# Side-chain preferences of a minibinder against Mytilus transmembrane protein 254

Target, transmembrane protein 254 from Mytilus: MIIKCQTIQKQKMSDNYFRFPKPVWVCTIGFGLYLLSASTFSPKSIPSFLGPVGRFGAYLGETYPNGIFRLFVATVLIHAAESVYTVYLARERKLSTSATIKWTIQTFIFGFSSFLKLKAYRPKTD

Starting binder, 64 residues: VDLREIYEIIASALAFYLRPDFGPPLANFFKNFVLLLAELAIHDEEEEEEEEEEEEEEEEEEEQ

Predicted structure:
């Protein structure tokens, strides 16, 4: 009885597959986006406790302001391109509209670390 | 399509785009950094796929 109800509900729902990126990638990409943004817009605000990586970011922002801005623009464009590809992948995998939106937003934020999770997904079909 | 080839193209385009303001050595540094991150992420995902396949094979063998 319960198994039959669960099966019926499963048949009515679209594939809602969604996974977060590994924590290491969330932290790595998140830190990278922070440094890029800070180097671009507020290099002097970068804390000294970040050590050589923070000093490098500040150096780039102060010494190469046009270069770091180009890097920021390129990053946004690459993430946008990856998000567009993610829409294609989600439709190919026949995911629900809700899941497609979640993957697209996540890929725009986290880039390839996000869409690779979707690319690796292999729906089990009979 | 090979994702490694696609990211090589993206990273090369990035270096060309950055070169006027960063100069060739620094633009190339960012190219190599993007390629390193892409390779690590692709490798990490390939390892997960291999682990899942091994687990399914072990479960099927145990059920027989």
């Amino acid at each position: 009885m319960i198994i039959k109800c669960q099966t019926i509900q499963k048949q009515k729902m679209s594939d809602n597959y969604f996974r977060f990126p590994k924590p290491v990638w969330v932290c790595t990409i998140g830190f990278g986006l922070y440094l890029l943004s800070a180097s671009t817009f507020s290099p002097k605000s970068i804390p000294s406790f970040l050590g050589p990586v923070g000093r490098f970011g500040a150096y780039l922002g102060e010494t190469y302001p046009n270069g770091i801005f180009r890097l920021f623009v390129a990053t946004v464009l690459i993430h946008a391109a990856e998000s567009v590809y993610t829409v294609y992948l989600a439709r190919e995998r026949k995911l629900s509209t809700s899941a497609t939106i979640k993957w697209t937003i996540q890929t725009f934020i986290f880039g390839f670390s996000s869409f690779l999770k979707l690319k690796a997904y292999r729906p089990k079909t009979d | 399509v090979d994702l490694r080839e696609i990211y090589e193209i993206i990273a090369s385009a990035l270096a060309f785009y950055l070169r006027p303001d960063f100069g060739p050595p620094l633009a190339n540094f960012f190219k190599n950094f993007v390629l390193l991150l892409a390779e690590l992420a692709i490798h990490d995902e390939e390892e997960e796929e291999e682990e899942e396949e091994e687990e399914e094979e072990e479960e099927e063998e145990e059920e027989q």

The site is mostly helical. The binder's first helix runs past target Tyr64, Arg70, Leu71, Ile78 and Glu82. Its second covers target Phe56, Leu60, Trp25 and Phe112, then brings an acidic stretch alongside target Lys22, Lys117 and Lys124. All structures, and all judgements of whether binding rises, falls or holds, are computed rather than measured.

Each candidate mutates the running best, initially the starting binder, and is compared with it.

## 1. Positions 7, 44 and 45

With tyrosine 7 to lysine, aspartate 44 to tryptophan and glutamate 45 to methionine, computed binding goes down. Lys7 loses tyrosine's hydrogen bond to target Glu82 and its packing against Phe112 and Phe115. Trp44 still touches target Lys22 and Trp25 but forfeits the salt bridge and hydrogen bond, while Met45 trades target Lys117 for Lys119. The lost polar pairings probably contribute.

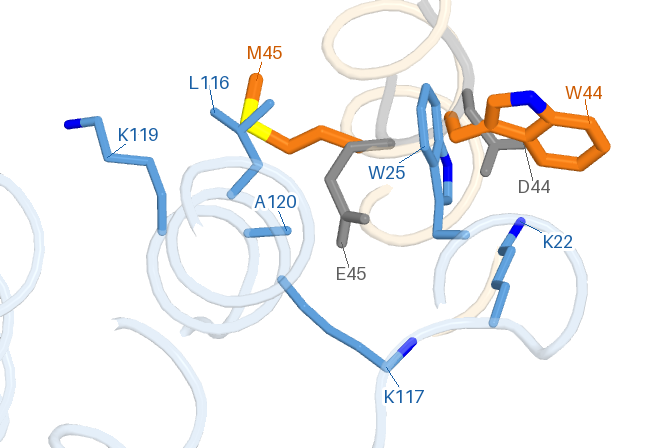
Glutamate 45 to methionine and aspartate 44 to tryptophan near target Lys22, Trp25 and Leu116, with old side chains gray, new ones orange and target residues blue. Here and below, any dashes link polar atoms that lie close in one sampled model; some don't hold up in repeat predictions, and the text doesn't count them.

## 2. Positions 26 and 37

Mutating leucine 26 to tyrosine and leucine 37 to tryptophan has a negative predicted effect. Tyr26 adds target Phe56 and Leu60 to its contact with Tyr64, and Trp37 exchanges target Phe112 for Ile29. These broader contacts do not readily explain the decline.

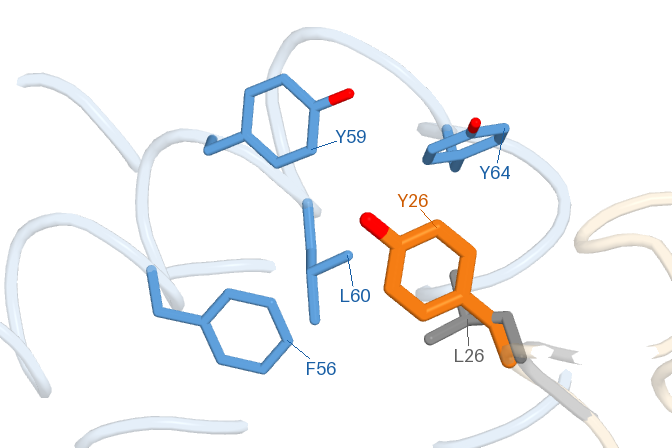
Leucine 26 to tyrosine beside target Phe56, Leu60 and Tyr64.

## 3. Positions 7, 41 and 49

Tyrosine 7 to arginine, alanine 41 to methionine and glutamate 49 to leucine give a candidate far inferior by the score. It cannot be placed reliably on the target. Losing the Tyr7 ring may matter, as may crowding where Ala41 met target Trp25 and Phe112.

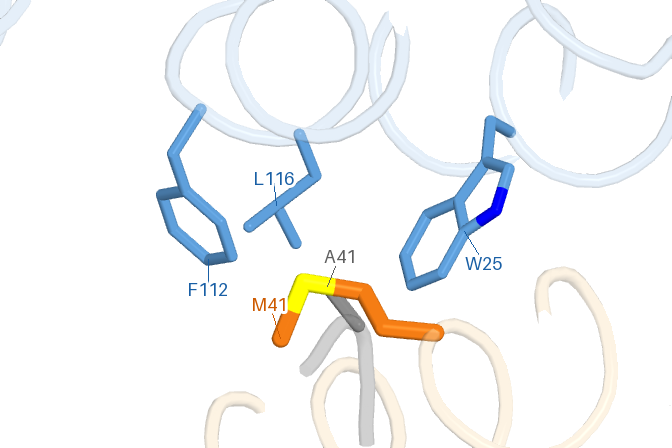
Alanine 41 to methionine near target Trp25, Phe112 and Leu116.

## 4. Positions 21, 44 and 45

After aspartate 21 to glycine, aspartate 44 to glutamate and glutamate 45 to tyrosine, the modelled interface improves. Tyr45 lies against target Leu116, Lys119 and Ala120, whose aliphatic portions plausibly suit a ring better than a carboxylate. Glu44 preserves the polar links to target Lys22 and Trp25, whereas Gly21 gives up a salt bridge to target Arg70. The individual effects cannot be separated, and all three mutations are carried forward.

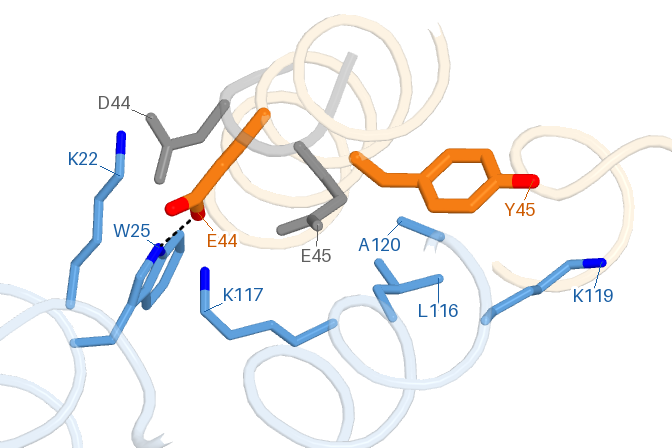
Glutamate 45 to tyrosine and aspartate 44 to glutamate among target Lys22, Trp25, Leu116 and Lys119.

## 5. Positions 21 and 52

With glycine 21 to alanine and glutamate 52 to glutamine, computed binding goes up. Alanine rests on target Asn66, which glycine only grazed, and generally stabilizes helices better. Gln52 keeps the packing against target Arg122 and adds hydrogen bonds to the backbone of Ala120 and Arg122; its amide, unlike a carboxylate, can donate such bonds. Either change could be responsible, and both enter the running best.

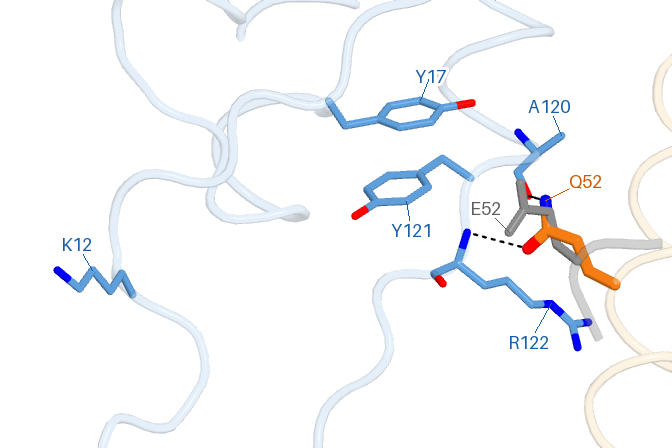
Glutamate 52 to glutamine beside target Ala120, Tyr121 and Arg122.

## 6. Positions 10, 56 and 59

Isoleucine 10 to serine, glutamate 56 to alanine and glutamate 59 to aspartate make the modelled interface deteriorate. Small, polar Ser10 lets go of target Ile78, and nearby binder Tyr7 loses target Glu82 and Phe115. The salt bridges from positions 56 and 59 to target Arg122 and Lys124 also disappear, so both helices may contribute.

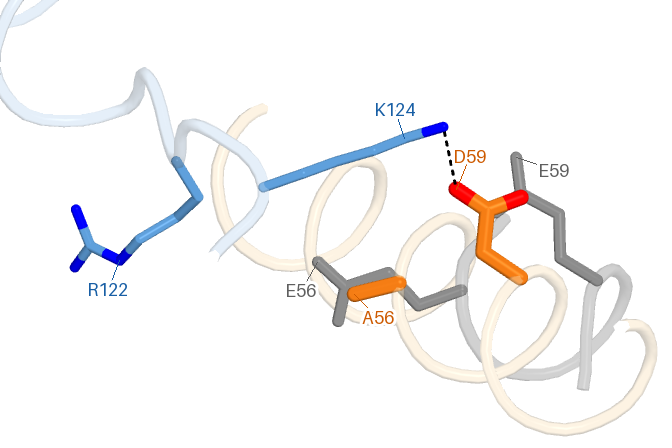
Glutamate 56 to alanine and glutamate 59 to aspartate near target Arg122 and Lys124.

## 7. Positions 17 and 56

Tyrosine 17 to phenylalanine and glutamate 56 to glutamine have a neutral predicted effect. Phe17 retains the packing against target Arg70 and Ala74 and the backbone hydrogen bond to Arg70, suggesting that the hydroxyl is dispensable. Gln56 replaces the salt bridge to target Arg122 with a hydrogen bond. Neither mutation is kept.

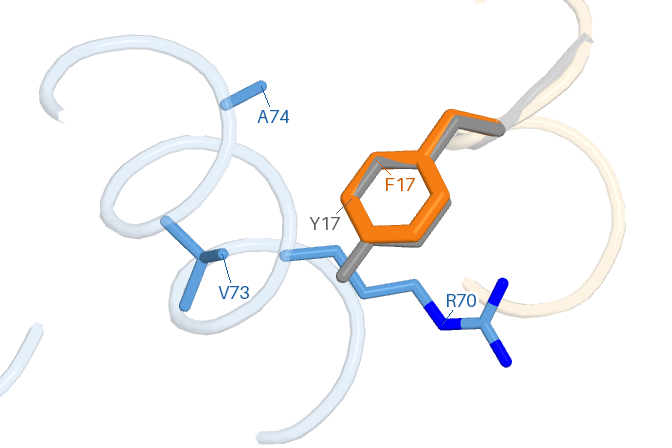
Tyrosine 17 to phenylalanine against target Arg70, Val73 and Ala74.

## 8. Positions 26, 52 and 53

Leucine 26 to isoleucine, glutamine 52 to tryptophan and glutamate 53 to aspartate leave computed binding about level. Ile26 still meets target Leu60 and Tyr64, and Asp53 still pairs with target Arg122. Trp52 loses glutamine's hydrogen bonds but spreads over target Tyr17, Ala120, Tyr121 and Arg122, which may compensate.

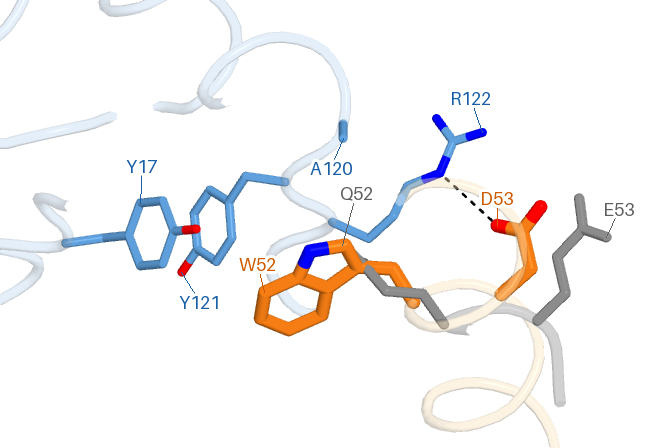
Glutamine 52 to tryptophan and glutamate 53 to aspartate near target Tyr17, Tyr121 and Arg122.

## 9. Positions 18 and 22

For leucine 18 to glutamine with phenylalanine 22 to tyrosine, the predicted effect is strongly negative. No dependable binding geometry emerges. Leu18 had contacted target Arg70 and Leu71, and Phe22 target Tyr64, Gly67 and Ile68, so burying new polar groups here may be costly.

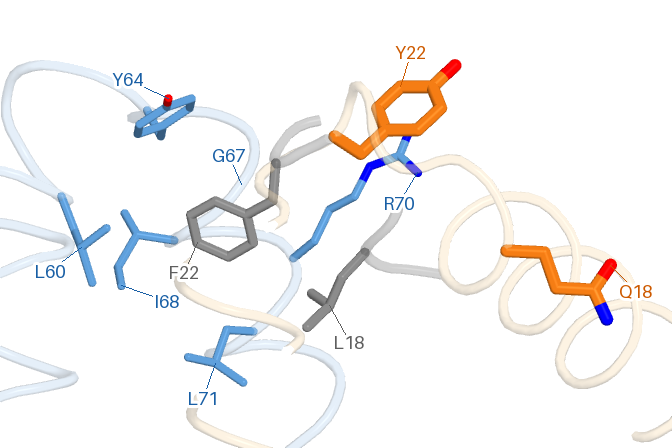
Phenylalanine 22 to tyrosine and leucine 18 to glutamine, superimposed on the earlier pose near target Tyr64, Ile68 and Leu71.

## 10. Positions 17 and 22

With tyrosine 17 to phenylalanine and phenylalanine 22 to methionine, the modelled interface holds steady. Phe17 again behaves like tyrosine. Met22 keeps only target Gly67, but new contacts from binder Leu14 to target Leu71 and binder Ala21 to target Arg70 may offset this.

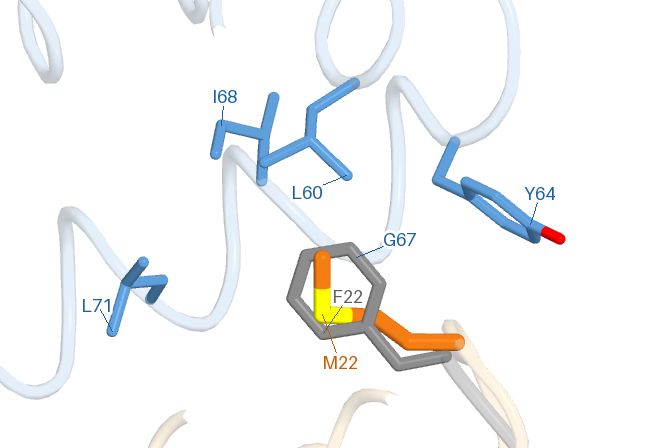
Phenylalanine 22 to methionine near target Tyr64, Gly67 and Ile68.

## 11. Positions 10, 17 and 21

Isoleucine 10 to tyrosine, tyrosine 17 to histidine and alanine 21 to leucine send computed binding sharply down. Tyr10 still reaches target Ile78, but His17 loses target Ala74, and Leu21 shifts from target Asn66 to Gly67 and Arg70. Binder Leu18 also separates from target Arg70 and Leu71, suggesting that the first helix sits less well.

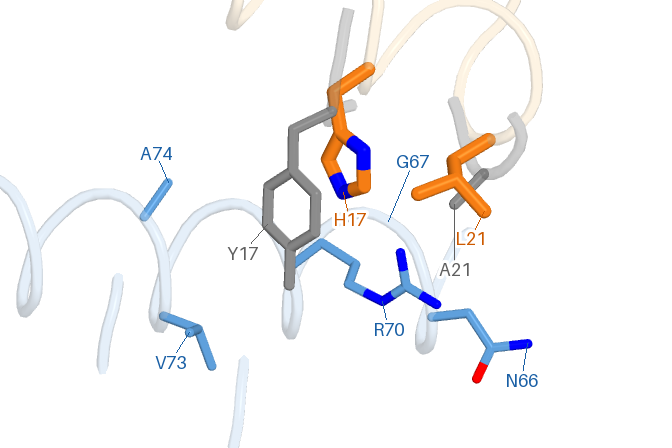
Alanine 21 to leucine and tyrosine 17 to histidine beside target Asn66, Arg70 and Ala74.

## 12. Positions 18, 21 and 49

Leucine 18 to isoleucine, alanine 21 to leucine and glutamate 49 to alanine yield a candidate comparable by the score. Ile18 maintains contact with target Arg70 and Leu71, Leu21 spans target Asn66, Gly67 and Arg70, and position 49 remains peripheral. Since Leu21 is tolerated here, candidate 11 more likely suffers from its other mutations or their combination.

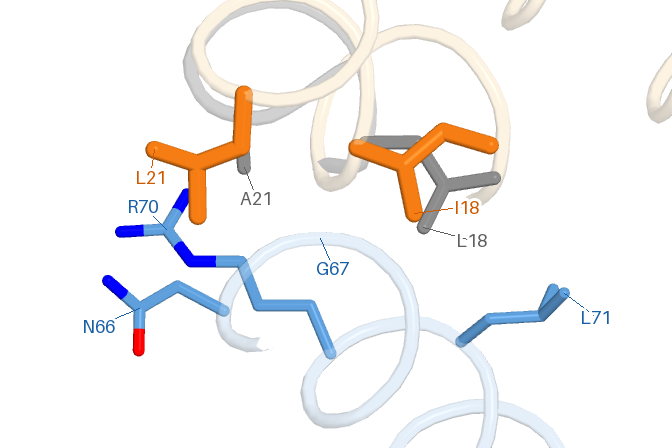
Alanine 21 to leucine and leucine 18 to isoleucine near target Asn66, Arg70 and Leu71.

## 13. Positions 37 and 52

The predicted effect of leucine 37 to phenylalanine and glutamine 52 to phenylalanine is neutral. Phe37 adds target Thr28 and, unlike tryptophan earlier, retains Phe112. Phe52 exchanges hydrogen bonds for broader packing, much as Trp52 does.

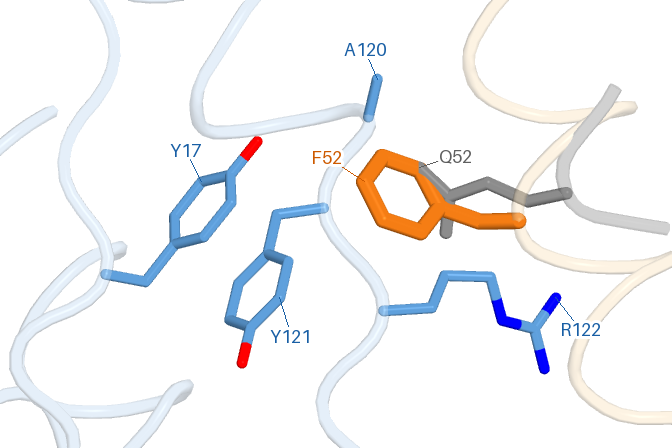
Glutamine 52 to phenylalanine among target Tyr17, Ala120, Tyr121 and Arg122.

## 14. Positions 12, 17 and 22

Serine 12 to asparagine, tyrosine 17 to phenylalanine and phenylalanine 22 to methionine leave computed binding essentially unchanged. The contacts resemble those of candidate 10, although Met22 also touches target Tyr64. Neither side chain at position 12 engages the target persistently, consistent with that mutation making little difference.

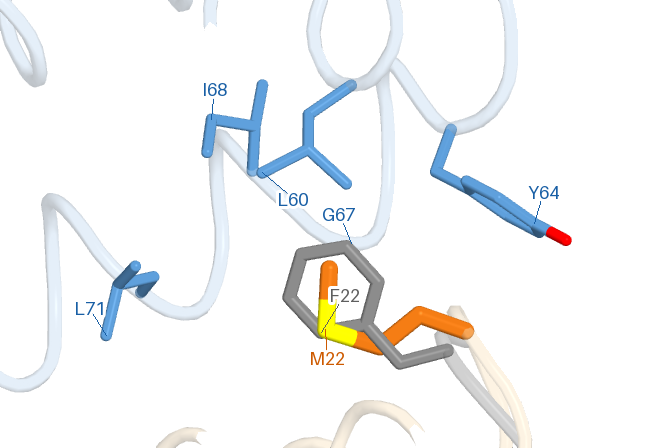
Phenylalanine 22 to methionine beside target Leu60, Tyr64 and Gly67.

## 15. Positions 10, 44 and 48

With isoleucine 10 to tryptophan, glutamate 44 to tryptophan and glutamate 48 to glutamine, the modelled interface deteriorates markedly. Trp10 extends beyond target Ile78 to Ala81 and Glu82. However, Trp44 loses the hydrogen bond to target Trp25, and Gln48 the salt bridge to target Lys117. Binder Tyr45 also leaves target Lys119 and Ala120, so the bulky rings may be displacing the binder.

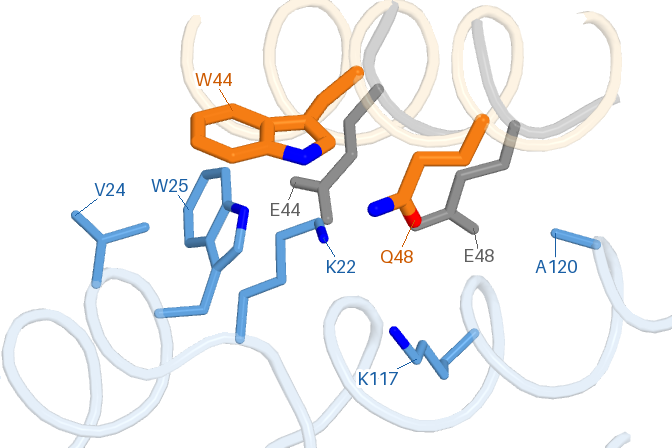
Glutamate 44 to tryptophan and glutamate 48 to glutamine near target Lys22, Trp25 and Lys117.

## 16. Positions 7, 22 and 26

Tyrosine 7 to tryptophan, phenylalanine 22 to histidine and leucine 26 to aspartate produce a candidate greatly inferior by the score. Its placement is too uncertain to assign contacts. Possible causes include losing the Tyr7 hydrogen bond to target Glu82 and introducing polarity and charge beside target Leu60, Tyr64 and Ile68.

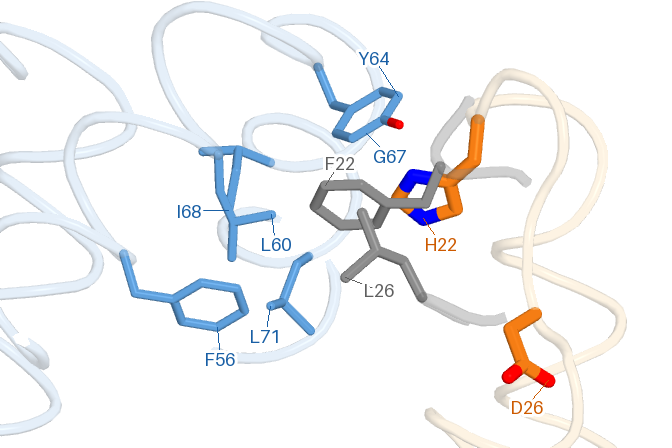
Phenylalanine 22 to histidine and leucine 26 to aspartate near target Leu60, Tyr64 and Ile68.

## What the predictions favor

Candidate 5 is the overall best, far superior to the start by the score. It carries Glu44 and Tyr45 from candidate 4, together with Ala21 and Gln52.

Final binder: VDLREIYEIIASALAFYLRPAFGPPLANFFKNFVLLLAELAIHEYEEEEEEQEEEEEEEEEEEQ

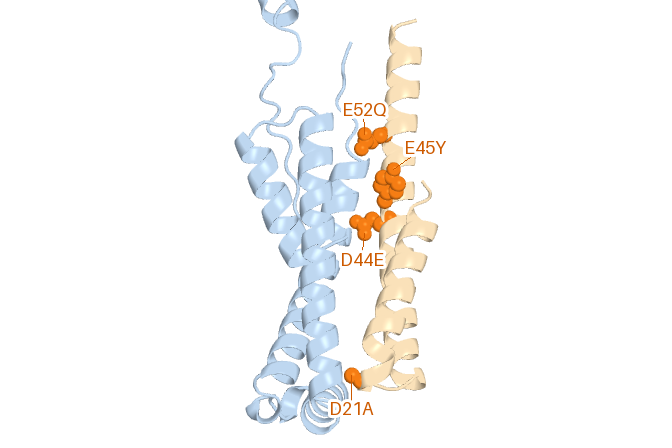
The final complex, with the target pale blue, the binder pale orange and side chains that differ from the start as orange spheres.

On the first helix, the predictions favor Tyr7 against target Glu82, Phe112 and Phe115, and a medium-sized aliphatic residue, Ile10, against target Ile78. Binder position 17 accepts tyrosine or phenylalanine, 18 leucine or isoleucine, 21 alanine or leucine, and 22 phenylalanine or methionine.

On the second helix, they favor leucine or isoleucine at 26, leucine or phenylalanine at 37, and a small Ala41. Beyond these, the preferred pattern is Glu44 by target Lys22 and Trp25, Tyr45 over target Leu116, and acidic residues facing target Lys117, Arg122 and Lys124. Binder position 52 can offer either glutamine's hydrogen bonds or an aromatic surface.

The predictions discourage basic residues at binder position 7, serine or large rings at 10, polar substitutions at 18, 22 and 26, and tryptophan at 7, 37 or 44. Each of these appears only alongside other mutations, so the individual cautions remain inferences.